The target is the serine aminopeptidase S33 domain-containing protein from Agaricomycetidae.

Target sequence: MLRGIPVIPKLAALEGSRTSPNGTTLPPITTIYYFDQLVDHNNTGLGTFQQRYWMNWEFYQPGGPIILMTPGEGDAEGSDGYLTNKSINGLIAQQQKGATIIIEHRFFGYSNPYDDLTSQSLAVLTIQQAIDDLVYFTTNADLPMPGGDAVKPGQAPWILIGGSYSGALTSWTMVK

Starting minibinder sequence: DDDDDIYIEADPDRNIIRISFGDIVIIFLLPEEQFKEELKFEIDDDGKKYIFYIDNNDAKVERKR

Modelled complex:
């Protein structure tokens, strides 16, 4: 796994609220957000499922980068240490006035396309579908933070950090 | 020292830059319009510092001691 990413950092600030640069008090860093993710990127008629994510915008200024990471195959609750400047993600955000996001992998934790794990349901558990989840999130998310409706890749830089799934995102056939 | 562990692939037609650094992969999805300011940040990997410089057309990574 990645340096600083496979070891979940302890939350450094257990108390005290964080504020955004414009003075807004941020929700607790453990706050869960939900994204309506596609069940099957090759068949949008199958609808969506609720994908969990966590977010920290304490350093965010409009136009800054959005740093997105999936902590991999596993329940992502408790990975919120990757949102702070105790991780590479948060250090980049602090240095570049960005926001950090941790998003849960499909079929792990509570981010499940289906209620079951039959062979038919698991047909959409592929590396390609997991990569497409990240791409779809970058192009369709309205982030619940100030300026979060103006962060599509044409409007702000996105920085995807991770292991093997991030490597496949450099395939230009997947982006367009 | 040398660049054996760092690979940079740029696709300026799609505004994508991929950087592989050890077991870390970083992918930049950049806006079509040029930034006024370069993205610049440091990564500390096991005591070795690397500085990343990213703009719409190019990426550079420097190793510091």

All structures and outcomes here are computed predictions, and none has been tested experimentally.

## Variant 1: Glu42Leu, Asp44Leu

Both substitutions lie on binder strand 4, where Glu42 hydrogen-bonds through its backbone to target Gln95 and Asp44 has no lasting contact. The pair is predicted to weaken binding greatly, so the starting design remains the running best. The binder can no longer be placed reliably, perhaps because replacing two charges with greasy side chains unsettles the strand.

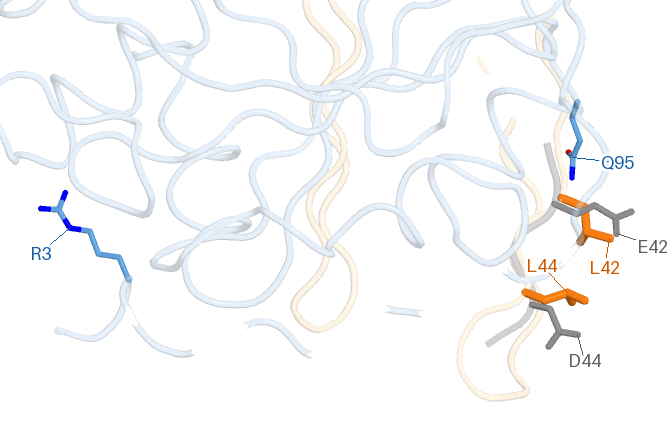
Glu42Leu and Asp44Leu, with old side chains gray, new ones orange, and target Arg3 and Gln95 blue. Throughout, dashed lines are the polar contacts of just the one model drawn; the text goes by what most predictions agree on, which may be fewer bonds.

## Variant 2: Pro31Asp, Phe35Trp

In the binder loop after strand 3, Pro31 rests against target Ala156 and Pro157, and Phe35 against Pro157. The calculation disfavors this variant. Asp31 moves to target Gly154, while Trp35 keeps Pro157 and adds Ile159. Neighboring binder residues also gain contacts, but these may not repay the loss of proline's rigid, nonpolar fit.

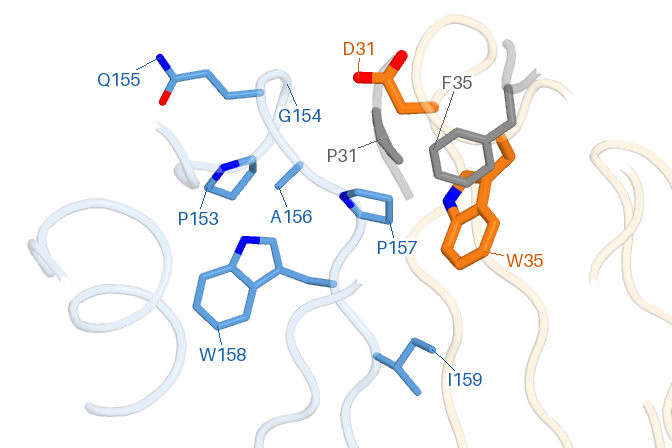
Pro31Asp and Phe35Trp beside target Pro153 through Ile159.

## Variant 3: Glu32Lys, Lys40Arg

Binder loop residue Glu32 grazes target Gly154, and the backbone of Lys40, on strand 4, bonds to target Gln96. Predicted binding is essentially unchanged, and neither substitution is kept. Lys32 has no stable contact, and binder Phe35 leaves target Pro157. Arg40 preserves the hydrogen bond, as expected of a main-chain interaction.

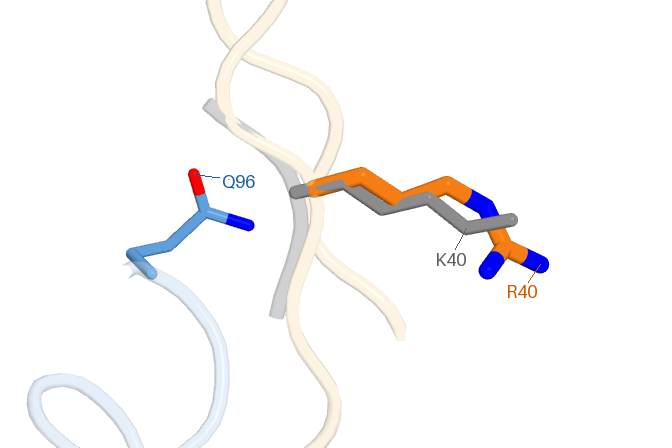
Lys40Arg beside target Gln96.

## Variant 4: Ile8Val, Ser20Glu

Neither Ile8, on binder strand 1, nor Ser20, on strand 2, touches the target consistently. Together the substitutions are expected to enhance affinity, and this becomes the running best. The new residues make no lasting contact either, so the interface does not explain the gain; an effect on the binder's own sheet is possible.

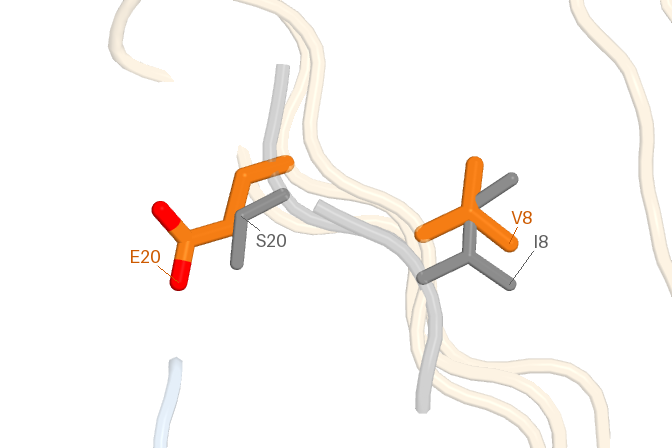
Ile8Val and Ser20Glu, with no target residue near enough to draw.

## Variant 5: Lys36Glu, Lys40Arg, Ile43Met

On binder strand 4, Ile43 sits against target Ile88 and Lys40 bonds to Gln96, while loop residue Lys36 has no regular partner. This variant is inferior by the score. Met43 and Arg40 keep the same partners, and Glu36 finds none. Since Arg40 is tolerated in variant 3, suspicion falls on the charge reversal or the more flexible methionine.

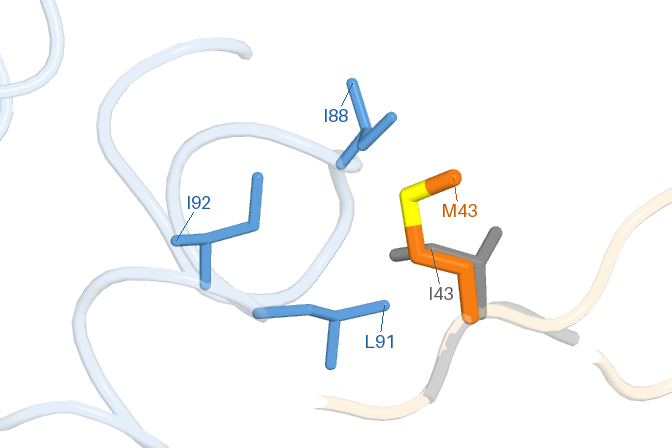
Ile43Met with target Ile88, Leu91 and Ile92.

## Variant 6: Asp5Ser, Arg18Lys, Lys36Asn

Arg18, on binder strand 2, brushes target Gly167 and Thr170; loop residues Asp5 and Lys36 are disengaged. The calculation shows no real preference, and the running best stands. None of the new residues holds a contact, though binder Leu29 picks up target Trp172. These positions seem to contribute little in this design.

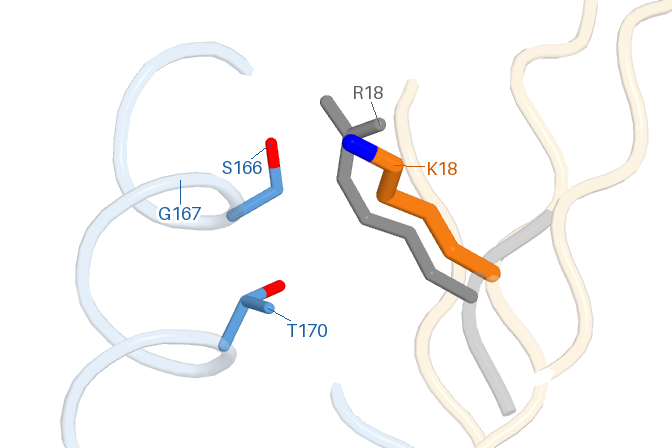
Arg18Lys near target Ser166, Gly167 and Thr170.

## Variant 7: Gly22Val, Ile24His, Lys40Leu

Binder loop residue Gly22 skims target Leu2, Ile24 on strand 3 lies against target Gly4 and Ile5, and Lys40 makes its backbone bond to Gln96. The set is predicted to diminish binding sharply. No dependable bound arrangement emerges. Polar histidine may suit a nonpolar contact poorly, but any of the three substitutions could be responsible.

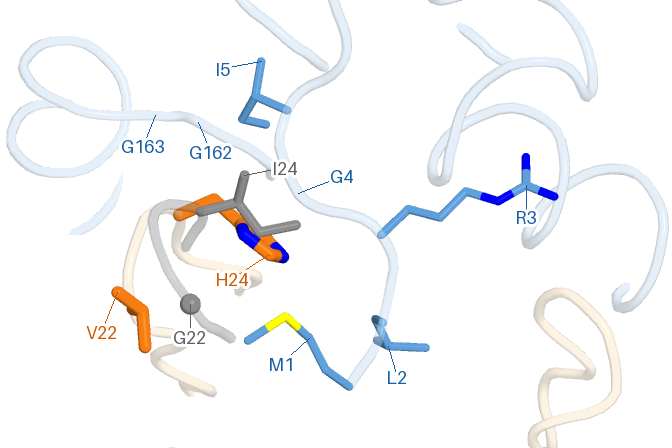
Ile24His and Gly22Val near target Leu2, Gly4, Ile5 and Gly162.

## Variant 8: Phe28Tyr, Pro31Trp, Lys36Gln

Phe28, on binder strand 3, meets target Ile159; in the following loop, Pro31 meets target Ala156 and Pro157, and Lys36 is free. Expected affinity stays about level, and nothing is carried forward. The binder shifts, putting Tyr28 on target Pro157 and Trp31 on Thr139, Pro153 and Val175. Binder Asn15 and Phe21 also gain contacts, so one fit appears to be traded for a comparable one.

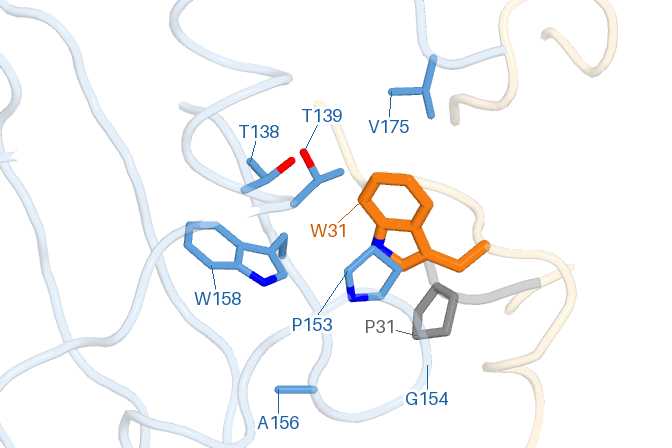
Pro31Trp with target Thr139, Pro153 and Val175, the old binder laid onto the new pose.

## Variant 9: Gly22Phe, Ile24Leu, Asp44His

Binder Gly22 lightly touches target Leu2, Ile24 contacts target Gly4 and Ile5, and Asp44 has no settled partner. The calculation favors this combination, which becomes the running best. Leu24 now reaches target Ile88, and binder Pro31 adds Gly154, while Phe22 and His44 make no persistent contact. Pairing leucine with a nonpolar helix residue is a plausible cause, though no variant isolates it.

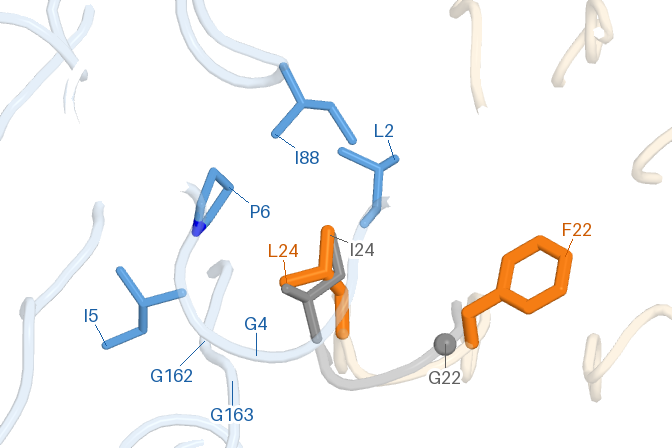
Ile24Leu and Gly22Phe with target Leu2, Gly4, Ile5 and Ile88.

## Variant 10: Ile16Leu, Arg18Thr, Glu32Ala

On strand 2 of the new running best, Ile16 leans on target Met174 and Arg18 hydrogen-bonds to Ser171; binder Glu32 is unengaged. These substitutions are expected to reduce affinity. Leu16 retains Met174, but Thr18 and Ala32 hold no contact. Threonine is probably too short to reach the serine.

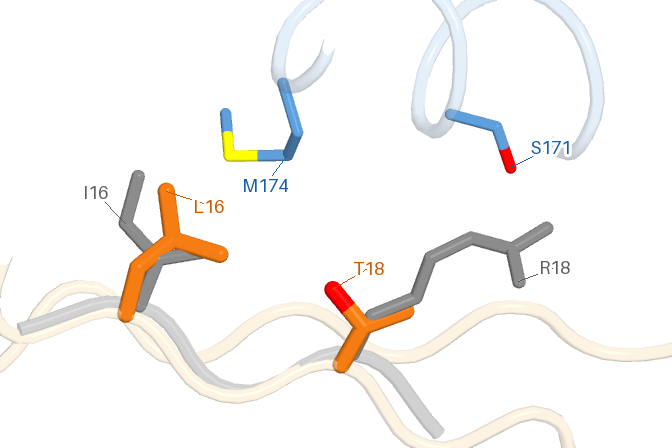
Ile16Leu and Arg18Thr beside target Ser171 and Met174.

## Variant 11: Glu9Leu, Leu39Tyr

Leu39, on binder strand 4, bridges target Gln96 and Pro157, whereas Glu9 on strand 1 has no stable contact. The pair is predicted to weaken binding. Leu9 stays off the target, and Tyr39 keeps only Gln96, suggesting that a long, flat ring fits this spot less well than leucine.

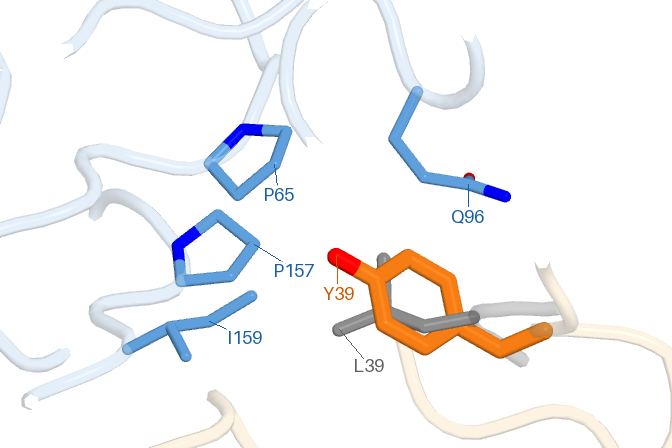
Leu39Tyr among target Pro65, Gln96, Pro157 and Ile159.

## Variant 12: Arg14Leu, Phe35Gln, Phe41Ile

In the binder's loops, Arg14 hydrogen-bonds to the backbone of target Met174 and Phe35 just reaches Gly154. Phe41, on strand 4, covers target Ile92, Gln95 and Gln96. The result is disfavored by the calculation. Leu14 exchanges the hydrogen bond for contact with target Lys176, Gln35 is disengaged, Ile41 loses Gln95, and binder Leu39 loses Gln96. Both the missing bond and thinner coverage of the helix may matter.

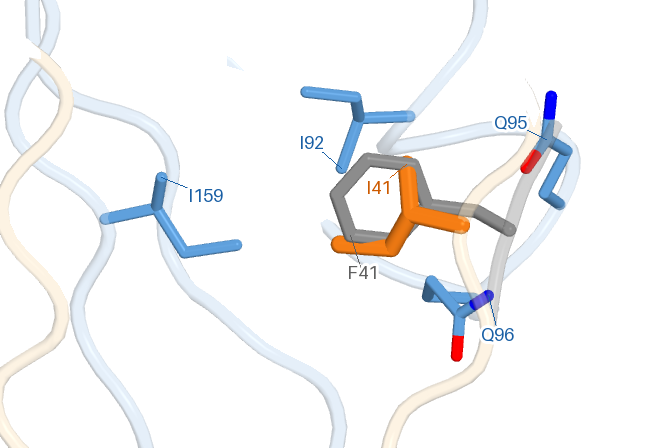
Phe41Ile with target Ile92, Gln95, Gln96 and Ile159.

## Variant 13: Ile26Phe, Leu39Tyr

Ile26, in the middle of binder strand 3, lies against target Ile161, and Leu39 spans target Gln96 and Pro157. By the score, the variant is inferior. Phe26 adds target Ile88, and Tyr39 swaps Pro157 for Pro65. Despite gains elsewhere, binder Val25 and Ile27 lose target Gly167 and Thr170, respectively, as though the added bulk displaces the strand.

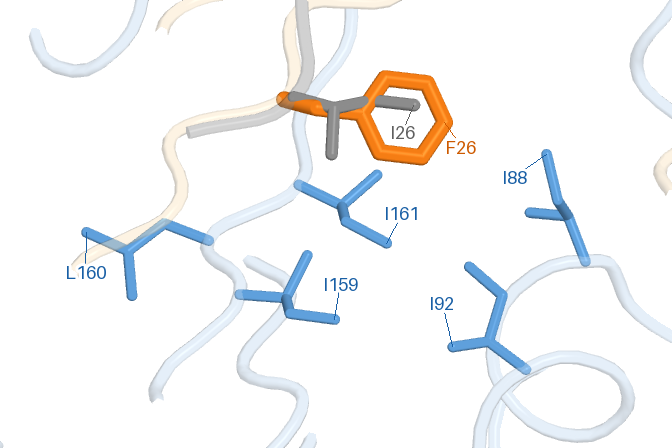
Ile26Phe near target Ile88, Ile92 and Ile161.

## Variant 14: Arg18Gly, Lys40Gln, Glu42Ile

Binder Arg18 bonds to target Ser171, while the backbones of Lys40 and Glu42 bond to target Gln96 and Gln95. The change is predicted to diminish binding. Both backbone bonds survive, but Gly18 loses Ser171. That loss may be to blame, along with glycine's tendency to destabilize strands.

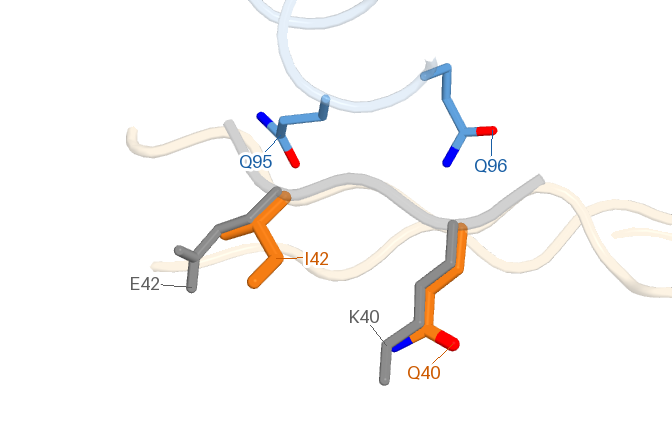
Lys40Gln and Glu42Ile beside target Gln95 and Gln96.

## Variant 15: Glu9Phe, Arg14Tyr, Lys40His

Binder Arg14 bonds to the main chain of target Met174, Lys40 bonds to target Gln96, and Glu9 has no partner. Reduced affinity is expected here. His40 maintains its bond, Phe9 remains unengaged, and binder Leu24 gains target Ile161. Tyr14 merely grazes Met174, making the lost arginine bond a likely cost.

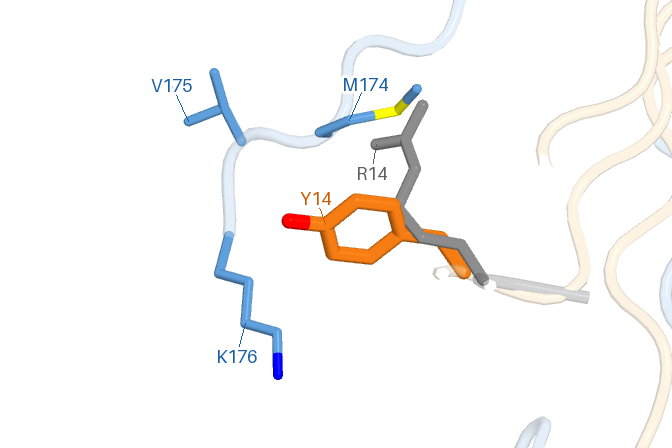
Arg14Tyr near target Met174, Val175 and Lys176.

## Variant 16: Arg18Val, Leu39Tyr

These substitutions replace binder Arg18, the partner of target Ser171, and Leu39, which touches target Gln96 and Pro157. The calculation disfavors them. Val18 contacts target Met174 instead, and Tyr39 sits on Pro65 and Gln96. The new nonpolar contacts apparently fail to make up for those surrendered.

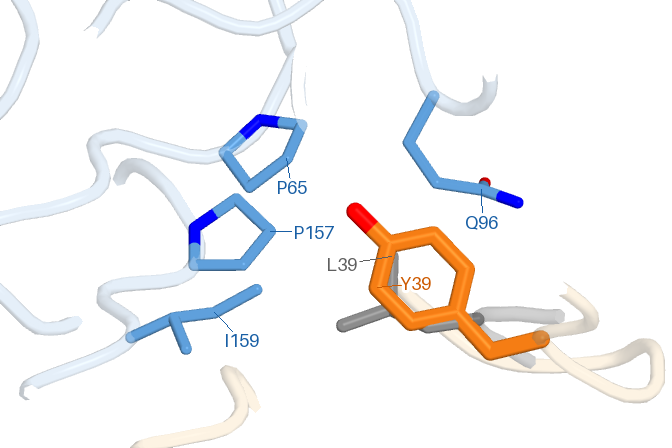
Leu39Tyr with target Pro65, Gln96 and Pro157.

## Variant 17: Arg14Ile, Leu39Phe, Ile43Leu

Binder Arg14 bonds to target Met174, Leu39 meets target Gln96 and Pro157, and Ile43 meets target Ile88. The trio is predicted to weaken binding severely. Ile14 moves to target Thr173, Phe39 trades Pro157 for Pro65 and Ile159, and Leu43 adds Leu91. Binder Val25 and Ile27 slip from target Gly167 and Thr170 toward Ser166, so a disturbed strand 3 may compound the lost hydrogen bond.

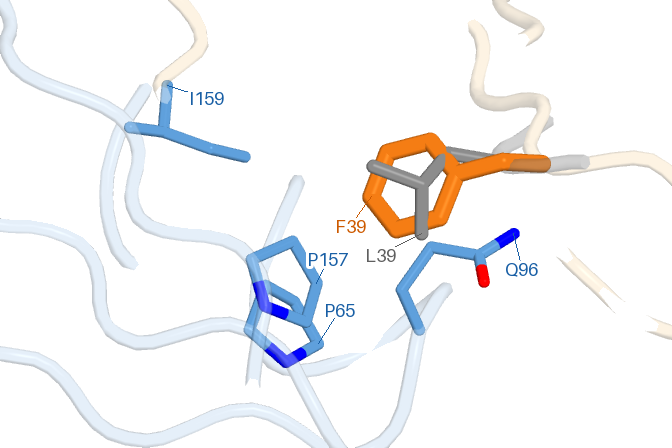
Leu39Phe among target Pro65, Gln96, Pro157 and Ile159.

## The overall best

Variant 9 is the best design by the calculation, carrying Ile8Val, Ser20Glu, Gly22Phe, Ile24Leu and Asp44His.

Final sequence: DDDDDIYVEADPDRNIIRIEFFDLVIIFLLPEEQFKEELKFEIHDDGKKYIFYIDNNDAKVERKR

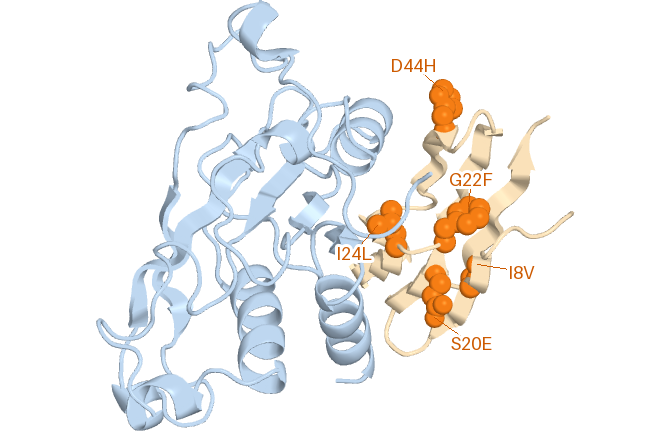
The final complex, with the target pale blue, the binder pale orange, and side chains that differ from the start as orange spheres.

## What this target wants

The predictions favor a binder that extends the target's sheet. The backbones of binder Val25, Ile27 and Leu29 pair with target Gly162, Leu160 and Trp158, while nonpolar Ile26 and Phe28 cover target Ile161 and Ile159. On binder strand 4, positions 40 and 42 bond to target Gln96 and Gln95 through the main chain.

Around this core, the favored design places aliphatic Leu24 and Ile43 on target Ile88, aromatic Phe41 across target Ile92, Gln95 and Gln96, and compact Pro31 and Leu39 on target Pro157. Long hydrogen-bond donors, binder Arg14 and Arg18, reach target Met174 and Ser171.

The predictions argue against losing those arginine bonds, putting aromatic rings at binder positions 26 or 39, placing histidine at 24, or installing leucines at both 42 and 44. Each warning rests on combined substitutions, so individual blame is uncertain. Extra contacts alone are a poor guide, since several disfavored variants gain new ones while giving up those of the running best.